# Editing a minibinder against a UrcA family protein

A tyrosine sits among leucines, valines and a phenylalanine at this site on a UrcA family protein from Alphaproteobacteria. Every structure here is predicted, and every binding outcome is computed from those structures rather than measured.

Target sequence: MGSLVRRLVASSVLASTMLATTAHAALDRAQFEATLVAARDYADDRSLIFYCLRGSVETVPFLYAGLQADLEQALQKMKAAGASSRQSAEMVQVVLSNVRFCPRDAKDDTLERRCITKDVERSRAEVKGVSMPLFLRPPFDKFGK

Starting 65-residue minibinder: MTAQEEAEVVLKELRKKLKRVKKKRRKAIRDYENGIGDADYLQKKIHHLKWKIDVLEMYIKHIKQ

This is the structural model for those sequences.
């Protein structure tokens, strides 16, 4: 899945603030790029959770079910905001490509440091932010309003 | 190629890989004394691949609505 949709107009079609612009089957460039950033950050956060917990064979299915549920709600929010099928595919691709398979994915020094370098307060705040479902992260949290 | 067609291509490849990993896990179980660690690793990989498959199937269903 290597498709790129870099053809989004940058020519400031913004020149035209059509209501029909939102009736186009696409998020604008800024919204779309923000969804991809959020998806990347989400995937990294979930990879950290998998890595730090090194989930057992019994717990891993629940972690993946959570990812599935979060993605389904994020897709619904993107659709409500007018995202095209291609834009939604790109968001899904970002998550699928960046959630790492942790138990045998070689040691990841970045993830290992985040697991090790904790003090009580920082670790709690990091876990709370890292646990936030994708559909609650900006810009998804504002879709459908 | 449409987004759905691309997803179907990836699905086909993931299903092939899943079948191969399941076969490897059955072999690791048969080789019990030497394969226990591999069986757990392969089971986790099966969950990972099933997740990717389930997400793509959900995506295809989503764009058909």
């Amino acid at each position: 899945m290597g498709s790129l949709v870099r053809r989004l107009v940058a020519s400031s079609v913004l020149a035209s603030t059509m209501l029909a612009t939102t009736a186009h089957a696409a998020l604008d460039r800024a919204q779309f790029e923000a969804t991809l950033v959020a998806a990347r950050d989400y995937a990294d956060d979930r990879s950290l959770i998998f890595y730090c917990l090194r989930g057992s064979v019994e717990t891993v299915p629940f972690l993946y079910a959570g990812l599935q549920a979060d993605l389904e709600q994020a897709l619904q929010k993107m659709k409500a905001a007018g995202a095209s099928s291609r834009q939604s595919a790109e968001m899904v691709q970002v998550v699928l490509s960046n959630v790492r398979f942790c138990p045998r994915d070689a040691k990841d020094d970045t993830l290992e440091r985040r697991c090790i370098t904790k003090d009580v307060e920082r670790s709690r705040a990091e876990v709370k932010g890292v646990s936030m479902p994708l559909f609650l992260r900006p810009p998804f949290d504002k879709f459908g309003k | 190629m449409t987004a759905q067609e691309e997803a179907e291509v990836v699905l086909k490849e993931l299903r092939k890989k899943l079948k191969r990993v399941k076969k490897k896990r059955r072999k690791a179980i048969r080789d019990y004394e030497n394969g226990i660690g591999d069986a757990d690793y392969l089971q986790k990989k099966i969950h990972h691949l099933k997740w990717k498959i389930d997400v793509l199937e959900m995506y295809i269903k989503h764009i058909k609505q």

The tyrosine is target Y64, and the binder's second helix lies across it. Each trial edits the best binder so far, called the current lead, and is compared with it.

## Trial 1: H48R

Q: Real talk, is H48R bad news for binding?

A: No, the prediction is neutral, and the edit is not kept. Binder H48, midway along the second helix, hydrogen-bonds to target Y64. Arginine loses that bond but still lies against target Y64 and F101, suggesting the bond is dispensable.

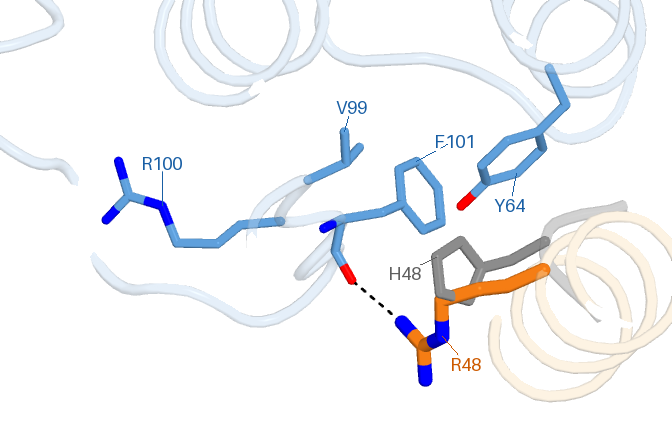
H48R, with the old side chain gray, the new one orange, and target residues including Y64 and F101 blue. Throughout, dashed lines are the polar contacts of just the one model drawn; the text goes by what most predictions agree on, which may be fewer bonds.

## Trial 2: W51L and V55I

Q: Consider W51L with V55I. Does the pair raise, lower or preserve binding?

A: It lowers predicted binding. Binder W51 spans target Y64, L67, V95, L96 and V99, whereas leucine reaches only Y64. One turn along, isoleucine loses a backbone hydrogen bond to target Q68. Reduced hydrophobic coverage is a plausible cause, though neither edit is isolated.

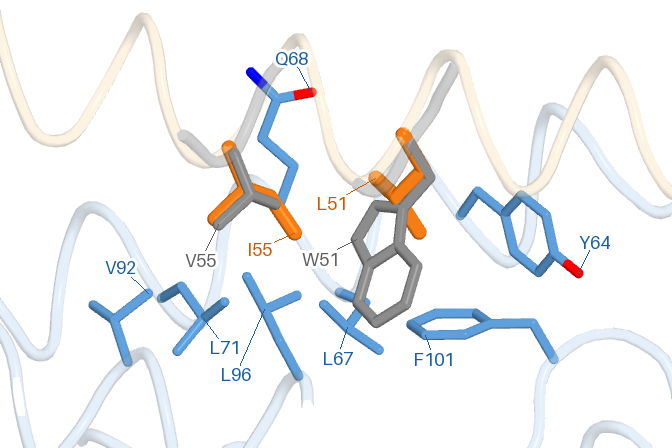
W51L and V55I beside target Y64, Q68 and L96.

## Trial 3: G37N and D38L

Q: Is it true that G37N with D38L would leave binding unaffected?

A: No, predicted binding drops sharply, and the binder cannot be placed reliably. Leucine cannot form the salt bridge between binder D38 and target R104. Binder G37 has no stable target contact, but replacing it might strain the start of the second helix.

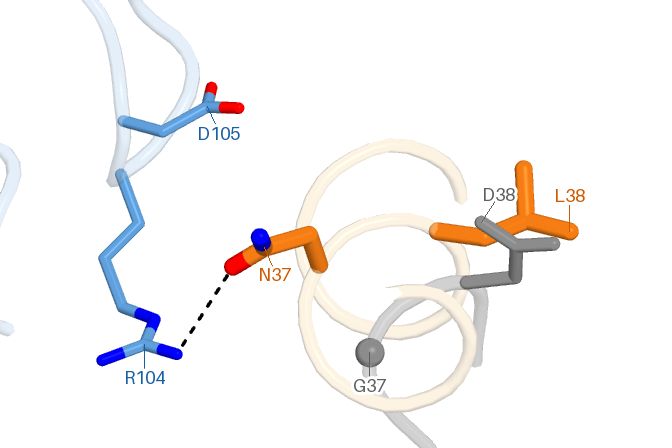
G37N and D38L near target R104 and D105.

## Trial 4: E6R, V55I, L56Q and Y59R

Q: Are E6R, V55I, L56Q and Y59R bad news together?

A: Yes, modelled binding suffers badly, leaving no dependable pose. In the current lead, binder E6 pairs with target R86, binder V55 and L56 touch target L96, and binder Y59 rests on target S88 and A89. Charge reversal and lost hydrophobic surface could both contribute.

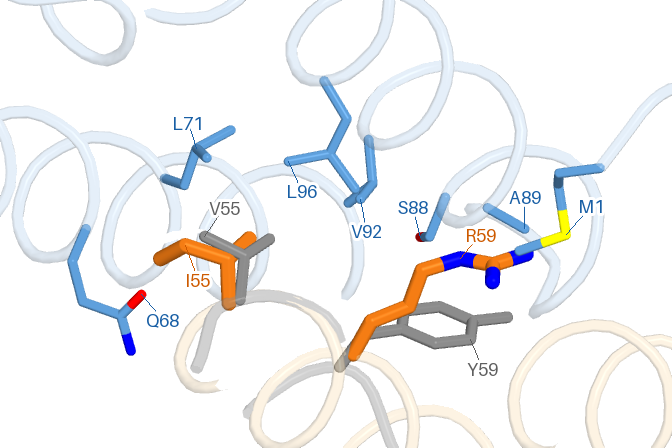
Y59R and V55I laid onto the earlier design's pose, near target L71, S88, A89 and L96.

## Trial 5: K52N and Q65S

Q: Do K52N and Q65S raise, lower or preserve binding?

A: They lower it in the prediction. Binder K52 leans on target L96 and hydrogen-bonds to its backbone, while the shorter asparagine hardly reaches it. Serine at the binder's C-terminus adds a hydrogen bond to target K79, apparently too little to compensate.

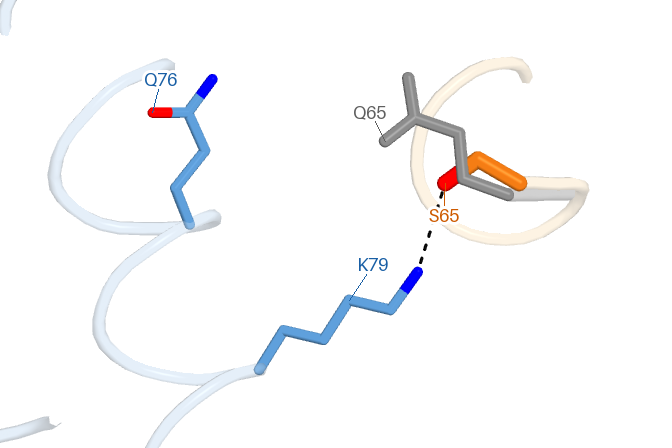
Q65S beside target Q76 and K79.

## Trial 6: D54N

Q: Would D54N leave binding unaffected?

A: No, predicted binding rises, and this becomes the current lead. Binder D54's backbone hydrogen bond to target Q68 gives way to a glancing contact, while neighboring binder V55 settles against that glutamine. Removing a negative charge may help, but the contacts do not clearly explain the gain.

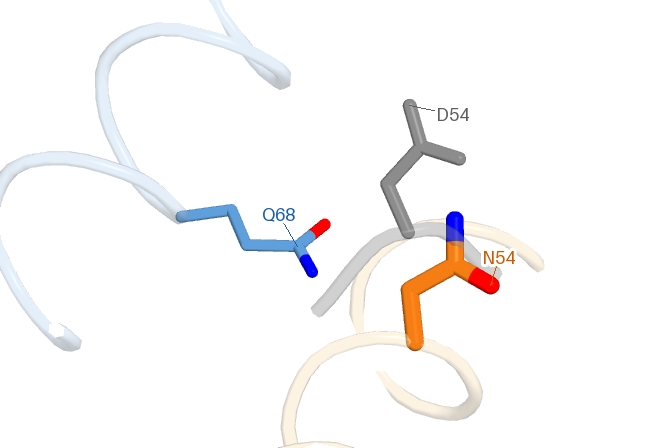
D54N beside target Q68.

## Trial 7: D40E, H48W, W51H and L56W

Q: Real talk, are D40E, H48W, W51H and L56W bad news?

A: No, computed binding is about the same, so the current lead stays. Binder position 51 loses target V95, L96 and V99, and position 40 loses its current salt bridge to target R104. The new tryptophans may compensate, with W48 reaching target L67 and V99, and W56 covering target A89, V92, Q93 and L96.

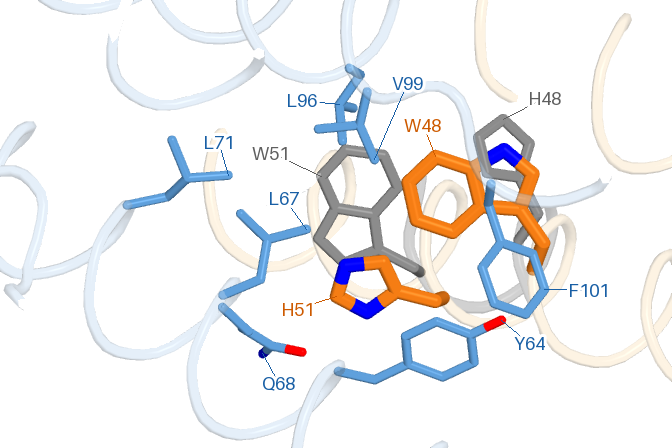
W51H and H48W among target Y64, L67, V99 and F101.

## Trial 8: D40F and W51F

Q: Consider D40F with W51F. Does binding rise, fall or hold?

A: It is predicted to fall. Phenylalanine at binder position 51 keeps target Y64, L67 and L96 but misses V95 and V99. Binder position 40 trades its salt bridge with target R104 for contact with target V57. Either loss could matter.

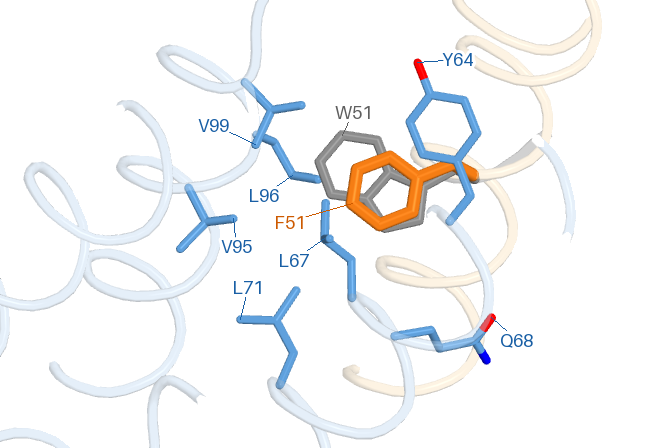
W51F among target Y64, L67, V95, L96 and V99.

## Trial 9: H48E and V55I

Q: Is it true that H48E with V55I would leave binding unaffected?

A: No, computed binding drops steeply. Isoleucine keeps valine's partners, but glutamate loses the hydrogen bond to target Y64 and contact with target F101. Binder Y41, K44 and K45 also leave that phenylalanine. A carboxylate may suit this aromatic patch poorly, although V55I could share the blame.

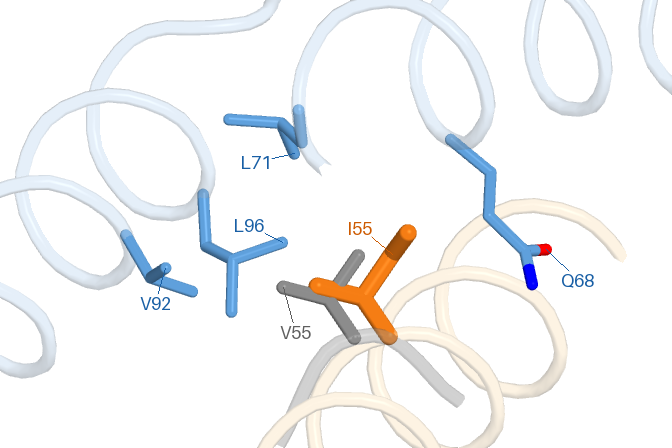
V55I beside target Q68, L71 and L96.

## Trial 10: E6M

Q: Is E6M bad news for binding?

A: No, it is neutral news in the model, and the edit is not kept. In the current lead, this first-helix glutamate has no lasting target contact, and methionine makes none either. Binder M58 gains contact with target L75 without evident benefit.

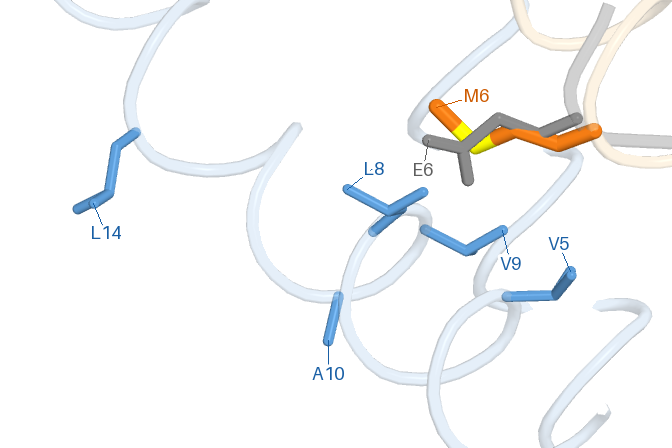
E6M with target V5, L8 and V9.

## Trial 11: W51V

Q: Consider W51V. Does it raise, lower or preserve binding?

A: It greatly lowers predicted binding, and the binder's placement becomes uncertain. Valine probably cannot fill the hydrophobic space that tryptophan occupies between target Y64 and L96, and no accompanying edit supplies the missing bulk.

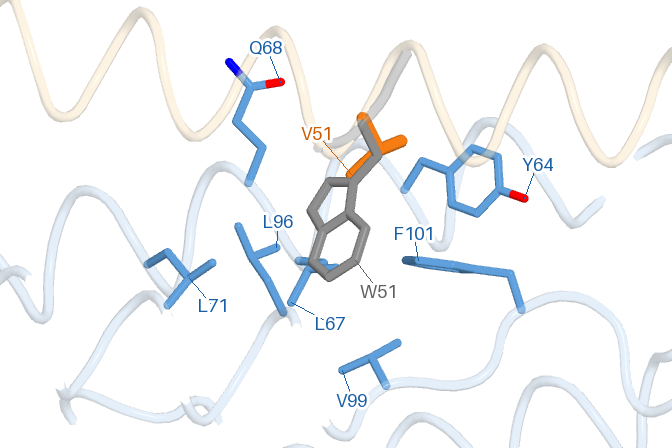
W51V with target Y64, L67, L96 and V99.

## Trial 12: H48Y

Q: Would H48Y leave binding unaffected?

A: Yes, predicted binding is essentially unchanged, and the current lead stays. Tyrosine remains against target Y64 and F101, trading the hydrogen bond to Y64 for one to the backbone of target V99. As with arginine, touching both rings seems sufficient.

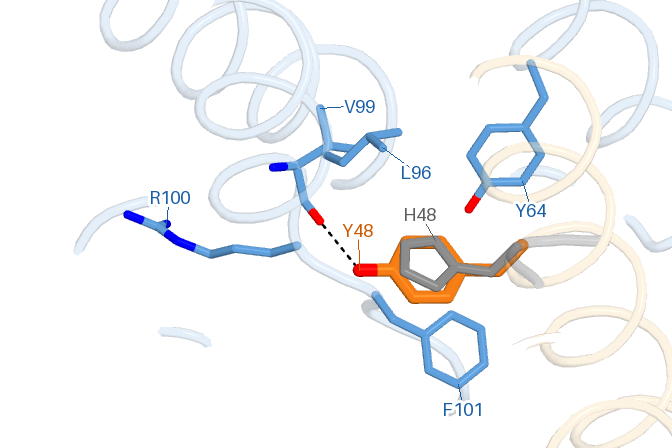
H48Y beside target Y64, V99 and F101.

## Trial 13: M58L

Q: Real talk, is M58L bad news for binding?

A: Yes, modelled binding suffers. Late in the second helix, the branched leucine keeps target E72 but exchanges target L71 for L75. Binder M1 and K52 also lose hydrogen bonds to target R86 and L96, respectively. Flexible methionine may let the helix seat better.

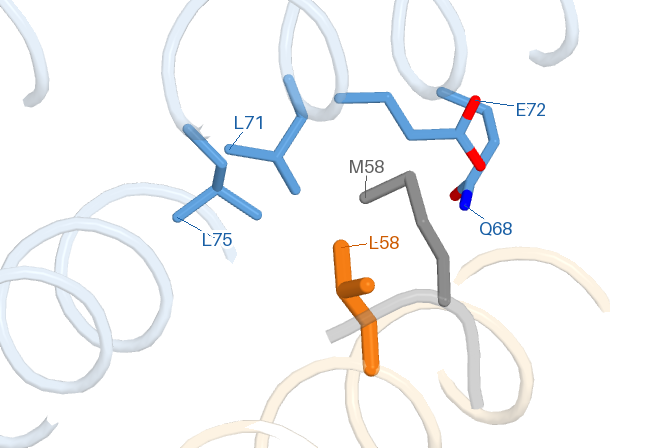
M58L beside target L71, E72 and L75.

## Trial 14: A3P and Y59F

Q: Do A3P and Y59F raise, lower or preserve binding?

A: They raise predicted binding, and both join the current lead. Near the binder's N-terminus, proline rests on target S85 and R86, which alanine only grazes. Phenylalanine gives up tyrosine's hydrogen bond to the target S85 backbone, keeps target S88 and A89, and adds target L75. Either closer fit could explain the gain.

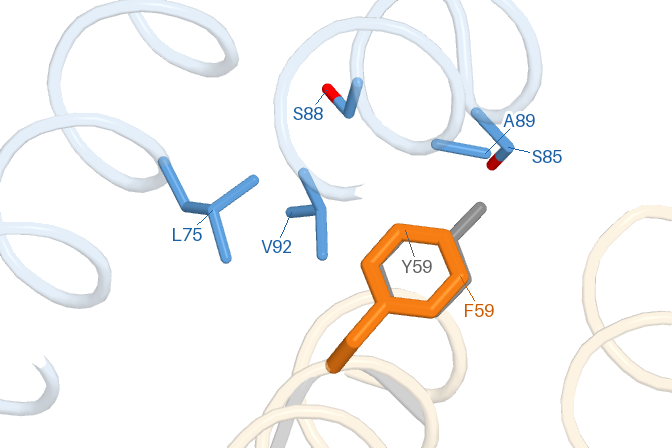
Y59F among target L75, S85, S88 and A89.

## Trial 15: K44L, K45L, H47D and H62I

Q: Would K44L, K45L, H47D and H62I leave binding unaffected?

A: No, computed binding rises, and all four are carried forward. Binder position 44 loses a hydrogen bond to the target G55 backbone but adds target V60, while binder L45 gains target F101. Binder I62 adds target E72 alongside L75 and Q76. Binder D47 keeps only target Y64, losing V60 and P61. Added nonpolar contact may drive the gain, but no edit is isolated.

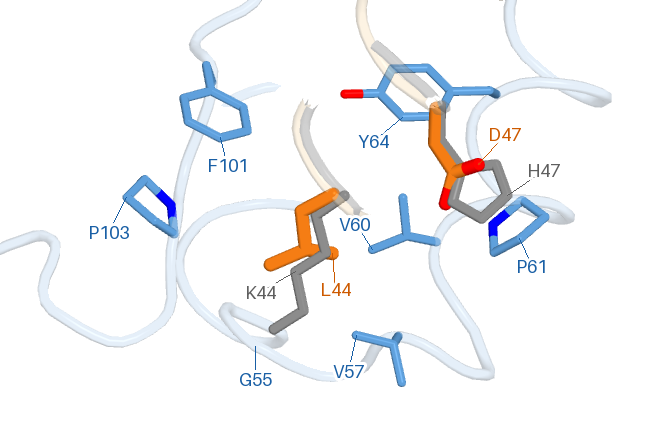
K44L and H47D, with the old binder laid onto the new pose, near target V57, V60, Y64 and F101.

## Trial 16: V10I and H48L

Q: Is V10I with H48L bad news for binding?

A: Yes, predicted binding suffers. Binder position 10 has no consistent target contact before or after. Leucine at 48 loses target F101 and the hydrogen bond to target Y64, and binder L45 also leaves that phenylalanine. This points toward H48L, though V10I could affect the binder's fold.

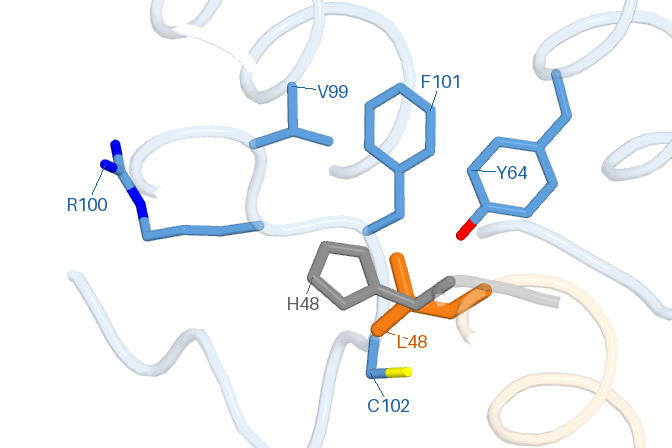
H48L beside target Y64, V99 and F101.

## The design with A3P, K44L, K45L, H47D, D54N, Y59F and H62I

The best design comes from trial 15, with a confidently modelled interface and far better predicted binding than the start.

Final sequence: MTPQEEAEVVLKELRKKLKRVKKKRRKAIRDYENGIGDADYLQLLIDHLKWKINVLEMFIKIIKQ

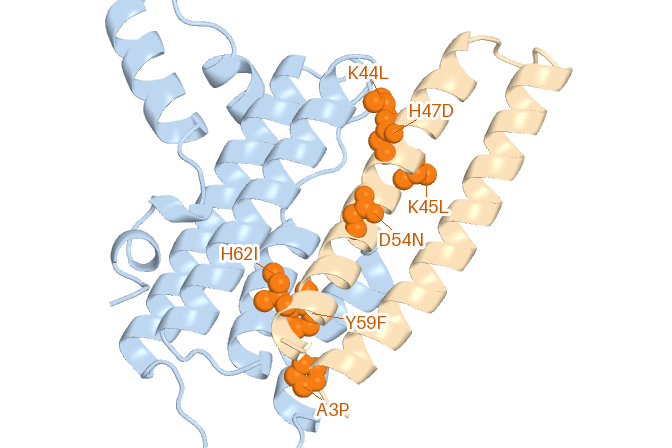
The final complex, with the target pale blue, the binder pale orange and side chains that differ from the start as orange spheres.

The predictions favor a helix that covers the target's hydrophobic surface, with tryptophan at binder position 51 reaching from target Y64 to V99. Position 48 does best touching both target Y64 and F101, as histidine, arginine and tyrosine do. Methionine is preferred to leucine at 58, and asparagine to aspartate at 54. Grouped edits support, less directly, proline at 3, nonpolar residues at 44, 45, 59 and 62, and lysine at 52.

The predictions argue against shrinking position 51 without adding bulk nearby, and against glutamate or leucine at 48. Replacing binder G37 and D38 together also looks risky, as does V55I, which appears only in combinations with weaker predicted binding.